Scientist: The target is the toxin CcdB from Caulobacteraceae: MGDASRTHRPVRHLWRRPPQLVIRQFDIIENPSPRSRQIAPYLVLVQSHLYDEGPTAVVAPLLDMPEPARVTRVSLSVQFDGKPYLLMLSELGSVERRTLGRSLGSLRDREDDIRRALDRLFTGF

The starting nanobody, numbered sequentially like the target, is: QVQLQESGGGLVQPGGSLRLSCAASGFNVDFEDMNWVRQAPEKGLEWVSAILRSAGLRWYKDSVKGRFTVSRDNAKNTLYLQMNSLKPEDAAQYYCAKGNLYTDDDFDYRGQGTQVTVSS

The predicted pose of the binder on its target:
Amino acid sequence: MGDASRTHRPVRHLWRRPPQLVIRQFDIIENPSPRSRQIAPYLVLVQSHLYDEGPTAVVAPLLDMPEPARVTRVSLSVQFDGKPYLLMLSELGSVERRTLGRSLGSLRDREDDIRRALDRLFTGF
Amino acid sequence: QVQLQESGGGLVQPGGSLRLSCAASGFNVDFEDMNWVRQAPEKGLEWVSAILRSAGLRWYKDSVKGRFTVSRDNAKNTLYLQMNSLKPEDAAQYYCAKGNLYTDDDFDYRGQGTQVTVSS
Repeated sequence: MGDASRTHRPVRHLWRRPPQLVIRQFDIIENPSPRSRQIAPYLVLVQSHLYDEGPTAVVAPLLDMPEPARVTRVSLSVQFDGKPYLLMLSELGSVERRTLGRSLGSLRDREDDIRRALDRLFTGF
Repeated sequence: QVQLQESGGGLVQPGGSLRLSCAASGFNVDFEDMNWVRQAPEKGLEWVSAILRSAGLRWYKDSVKGRFTVSRDNAKNTLYLQMNSLKPEDAAQYYCAKGNLYTDDDFDYRGQGTQVTVSS
């Protein structure tokens, strides 16, 4: 007598898990470069999710108290994990998206300040 | 083509001073983030100092803050590291490098570097 083995079918298809965790604009990520991490421990994703196709992402660094340690018109003092950092919008860079790990937090609550600093960087106002 | 030439190392007693130079060609030091890195025997590369391109911000490893000063002379296209109050743990081969804050691959350690030795 044949036994009909039960085929394994999912009961329902919810949102399938993404192949990898998705990082979002203003997320804080560990700097993937072990060397540069000494100077800039974290990066902040500044690229809009509307343009997150392709292999690269635009980021800005969080610096650990550079000298002089002061806020400029194109930088922000931000808090992360109980410690202050300087977000340097004038030091934008492009990194391979596949090297970016998990989100460690977000600067979404500073979005307006970041956008104003970027506007000053690009337009001079 | 990019070239970097370090000089100014030597033998100095503890507490002494040296000034390292890094002459650059093929690019302008004013337009790049510039770095001093060092390597002692059987150790990895250690970032000592950086000077950032647009804001003139300077970064120092904690163990050298207050003793070392990074600077550049754009007219001579040259990066400097003034090292004061030298300690035995500062002994290493010193290199300058251009690069950014995001990748390891862009740094050019070409040339010989310059040796700093600290002993009485």

Colleague: All structures and outcomes here are computed predictions about the interface, not measurements.

Scientist: Is T to Q at position 103, in the binder's CDR3, an upgrade?

Colleague: No, more of a predicted sidegrade, so T103 stays. Threonine grazes target S33 and S36, while glutamine hydrogen-bonds to S33 through its backbone, to no evident advantage.

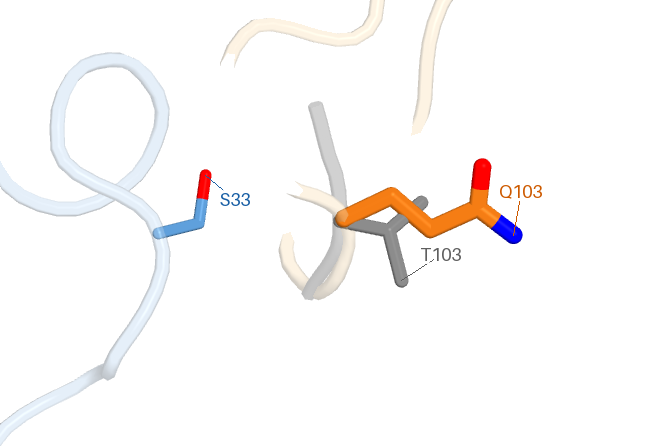
T to Q at position 103, with the old side chain gray, the new one orange and target S33 blue. Here and below, any dashes link polar atoms that lie close in one sampled model; the text follows the consensus of the predictions, so the two can differ.

Scientist: Any binding benefit from R to K at position 58, in CDR2?

Colleague: No benefit or harm is predicted, and R58 stays. Both make a backbone-to-backbone hydrogen bond with target E67, which may explain the tolerance.

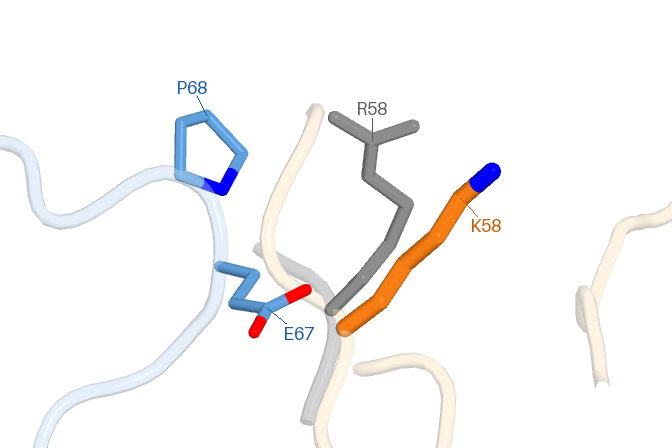
R to K at position 58, with target E67 and P68.

Scientist: Does D to F at position 33, in CDR1, undermine the working design?

Colleague: No, it is predicted to build on it, and F33 carries forward. Aspartate sits near target E91, negative beside negative, whereas phenylalanine packs against target I39 and L63. Trading repulsion for hydrophobic contact probably helps.

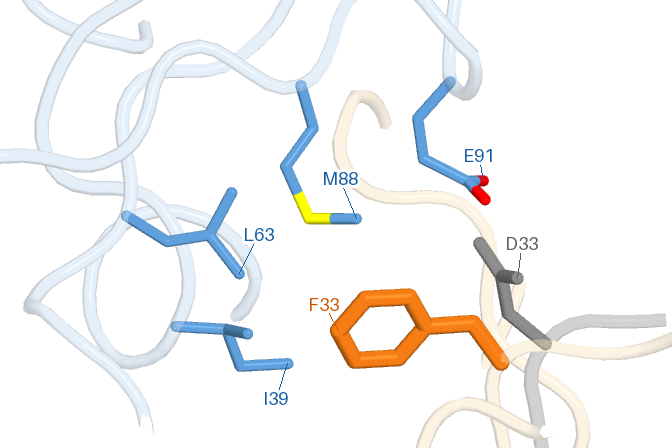
D to F at position 33, with target I39, L63, M88 and E91.

Scientist: Is G to L at position 99, in CDR3, an upgrade?

Colleague: Yes, a predicted upgrade, and it is kept. Glycine makes no lasting contact, while leucine reaches target I39, plausibly burying more nonpolar surface. Binder N100 also gains a backbone hydrogen bond to target S36.

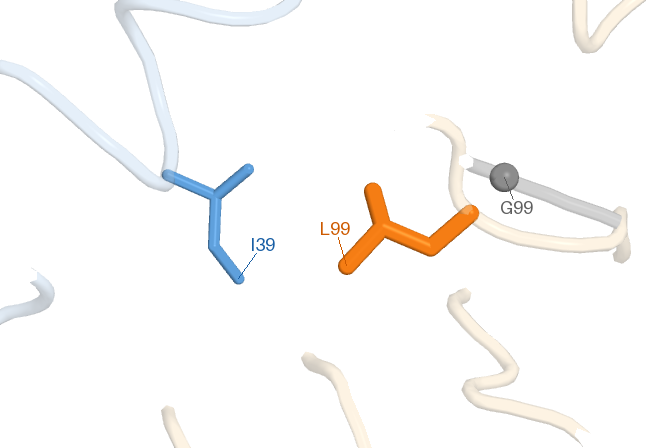
G to L at position 99, with target I39.

Scientist: Any benefit from combining R to L at position 58, T to L at position 103 and F to E at position 107?

Colleague: None. This mutant is a predicted liability and is dropped. Both leucines preserve the backbone hydrogen bonds, but in CDR3, F107 rests against target R35 and glutamate finds no stable partner. Binder L99 also loses target I39. No single swap can be blamed.

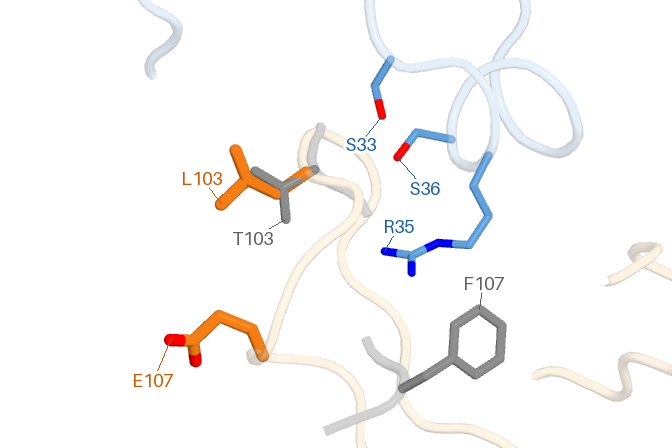
T to L at position 103 and F to E at position 107, with target S33, R35 and S36.

Scientist: Does F to Y at position 107 undermine what the working design does well?

Colleague: No, it keeps pace in the predictions, and F107 stays. Either ring lies against target R35, so the hydroxyl appears to add little.

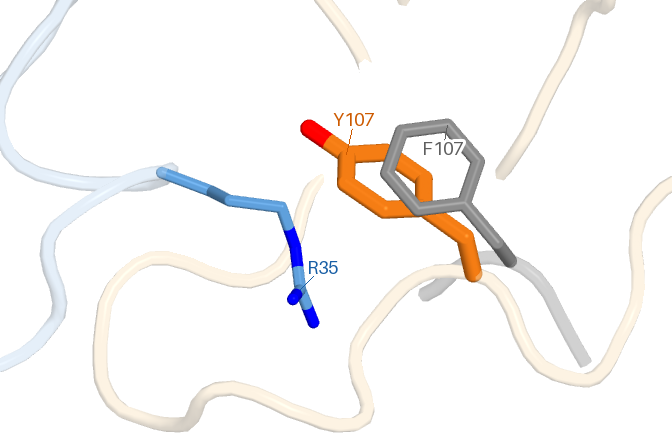
F to Y at position 107, with target R35.

Scientist: Is a mutant with F to L at position 33, A to Q at position 55 and W to M at position 59 an upgrade?

Colleague: No, a predicted downgrade, so it is set aside. In the working design, F33 meets target L63, M88 and E91; leucine only brushes E91. In CDR2, Q55 loses alanine's backbone hydrogen bond to target R70, and M59 loses tryptophan's contact with target M88 and its bond to the target's D64 backbone. Removing two rings may loosen the packing, though the effects aren't separable.

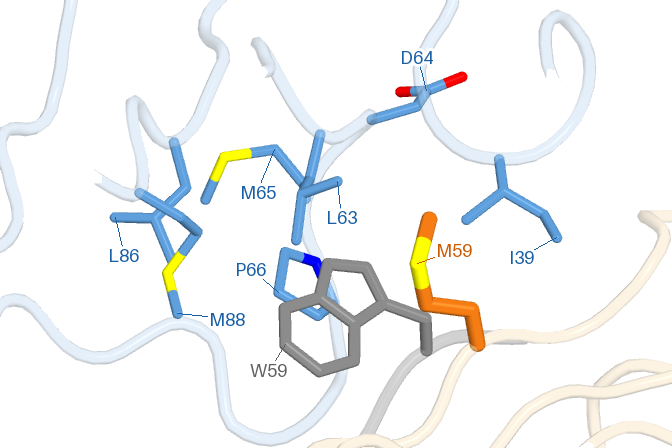
W to M at position 59, with target I39, L63, D64, M65, P66, L86 and M88.

Scientist: Any binding benefit from F to M at position 107?

Colleague: Neither benefit nor harm is expected, so F107 remains. Methionine gives up the contact with target R35, suggesting that this contact is dispensable and that its loss alone doesn't explain the mutant carrying E107.

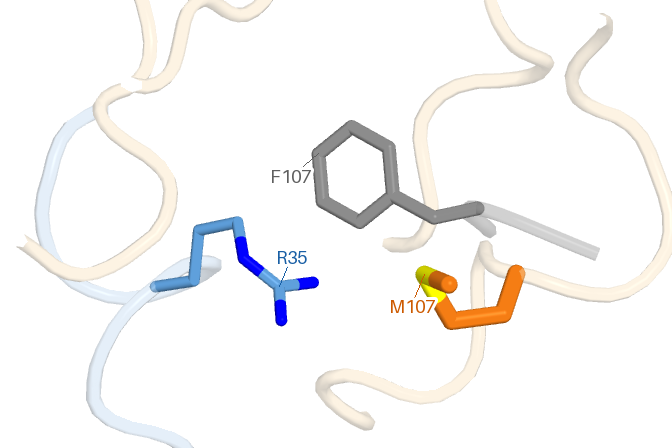
F to M at position 107, with target R35.

Scientist: Do V to F at position 29, L to M at position 52 and L to F at position 101 undermine the working design?

Colleague: No, they build on it in the predictions, and all three carry forward. In CDR3, F101 keeps leucine's backbone hydrogen bond to target N31 and its packing with P61 and E91, and adds A40 and L63. Binder position 29 has no consistent contact either way, and 52 only skims the target. Binder R53 also gains a salt bridge to target E91. The larger ring at 101 plausibly fills more space, but the credit belongs to the trio.

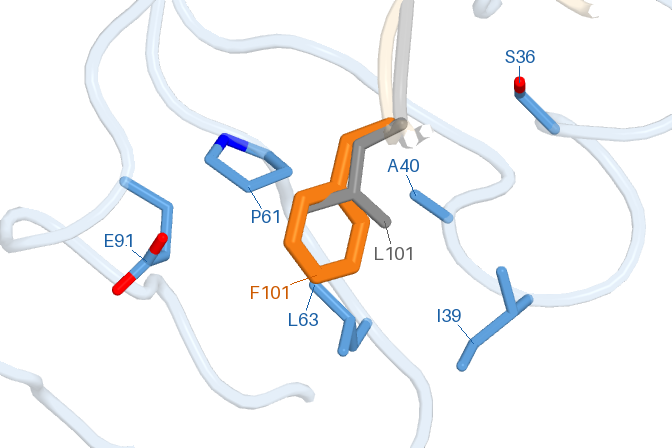
L to F at position 101, with target S36, I39, A40, P61, L63 and E91.

Scientist: Is it an upgrade to combine R to I at position 58, W to Y at position 59 and F to L at position 101?

Colleague: No, a large predicted downgrade, and none is kept. Binder I58 loses the backbone pairing with target E67. Binder Y59 still bonds to the target's D64 backbone but loses I39 and M88, while binder L101 loses target L63 and E91. These losses may compound.

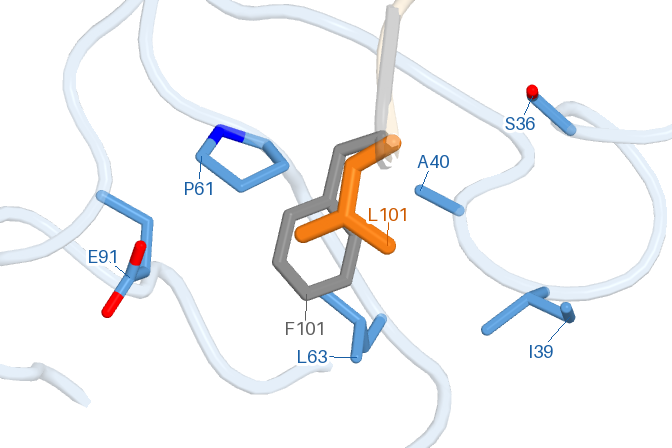
F to L at position 101, with target S36, I39, A40, P61, L63 and E91.

Scientist: Any benefit from L to Q at position 57, L to Y at position 99 and Y to H at position 102?

Colleague: None. They are a major predicted liability, so the working design stands. In CDR3, Y102 nestles among target L43, V59, L92, G93 and V95. The smaller, more polar histidine loses L43 and V95, and its hydrogen bonds shift. Binder Q57 loses target P68 but bonds to the R70 backbone, and binder Y99 keeps target I39 and adds a bond to S36. Lost hydrophobic packing may outweigh the new polar contacts, though no swap is isolated.

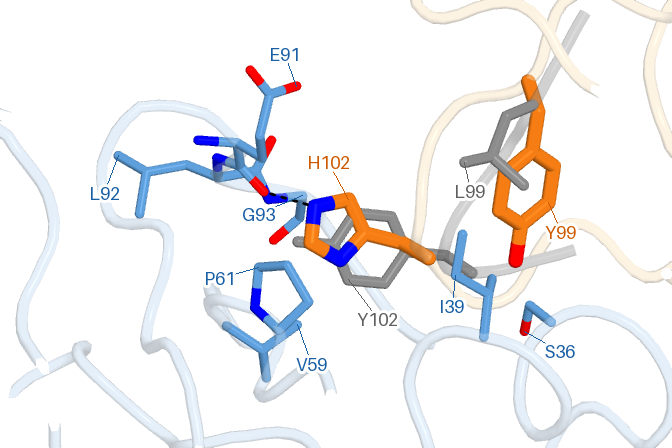
Y to H at position 102 and L to Y at position 99, with target S36, I39, V59, P61, E91, L92 and G93.

Scientist: Does W to Y at position 59 alone undermine the working design?

Colleague: Yes, it is predicted to, so W59 stays. Tyrosine holds target I39, L63 and P66 and adds packing with D64 and M65, but loses M88 and the hydrogen bond to D64's backbone. Tryptophan's broader ring probably fits better. The drop is smaller than with I58 and L101 alongside, suggesting that pair adds a cost.

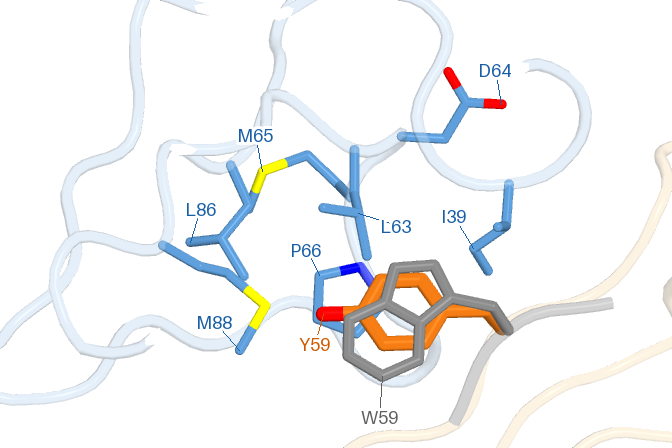
W to Y at position 59, with target I39, L63, D64, M65, P66, L86 and M88.

Scientist: Is W to I at position 59 an upgrade?

Colleague: No, a steep predicted downgrade, and it is dropped. Isoleucine retains only target L63 and P66. Its short, branched side chain cannot donate a hydrogen bond and seems unable to span the patch from target I39 to M88.

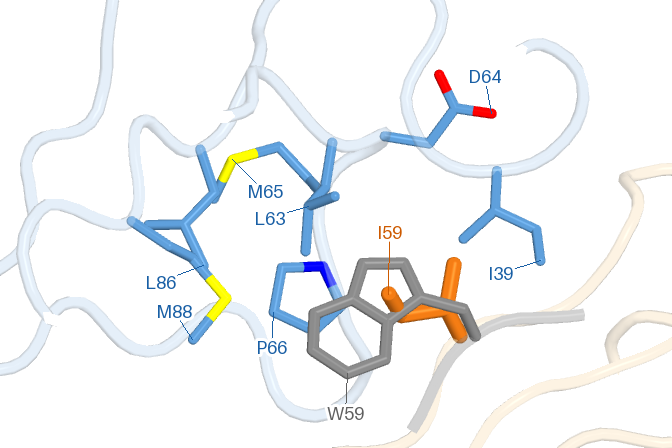
W to I at position 59, with target I39, L63, D64, M65, P66, L86 and M88.

Scientist: Any binding benefit from T to S at position 103?

Colleague: No predicted benefit, no harm, so T103 remains. Both bond to target S36 through their backbone, so threonine's methyl group probably matters little.

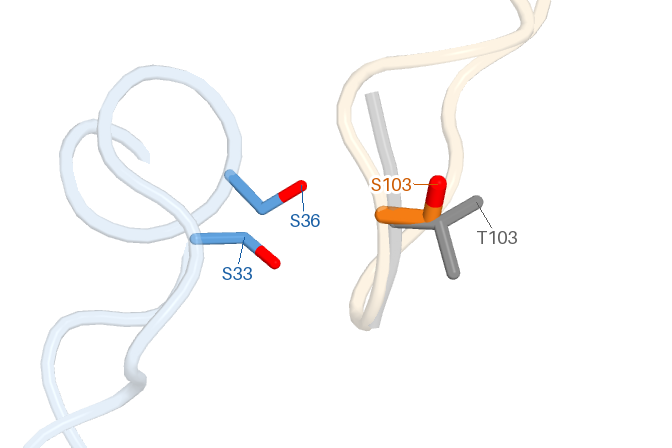
T to S at position 103, with target S33 and S36.

Scientist: Do M to L at position 52, R to K at position 53 and F to L at position 101 undermine the working design?

Colleague: Yes, in the predictions they do, and none is kept. The contacts explain little: binder 52 stays marginal, K53 preserves the salt bridge to target E91, and binder L101 loses only target A40. Framework L45 also slips off target R35. The result fits a preference for phenylalanine at 101 without proving it.

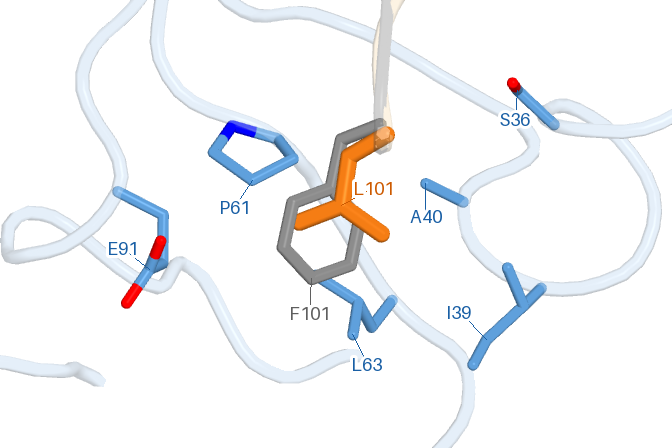
F to L at position 101, with target S36, I39, A40, P61, L63 and E91.

Scientist: Which design comes out best overall?

Colleague: The one carrying F29, F33, M52, L99 and F101, which has a confidently modelled interface and is predicted to be far better than the start: QVQLQESGGGLVQPGGSLRLSCAASGFNFDFEFMNWVRQAPEKGLEWVSAIMRSAGLRWYKDSVKGRFTVSRDNAKNTLYLQMNSLKPEDAAQYYCAKLNFYTDDDFDYRGQGTQVTVSS

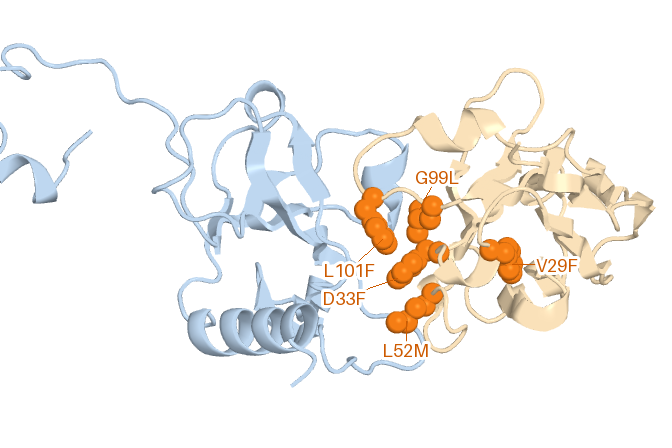
The final complex, with the target pale blue, the binder pale orange and side chains that differ from the start as orange spheres.

Scientist: What does this target want from a binder?

Colleague: The predictions favor aromatic and hydrophobic side chains at the heart of the interface. Single swaps support binder F33 near target M88 and E91, binder L99 against target I39, and binder W59 across target I39, L63, P66 and M88. Binder F101 beside target P61 and binder Y102 on the target's strands also look favored, though only combined swaps test them.

Around that core, binder R53 offers a positive charge to target E91, while binder positions 58 and 103 bond through their backbones and accept conservative swaps. Binder position 107 takes phenylalanine, tyrosine or methionine about equally well. The predictions argue against aspartate at binder position 33, glycine at 99 and smaller replacements for W59, and, less certainly, against shrinking F101 or Y102.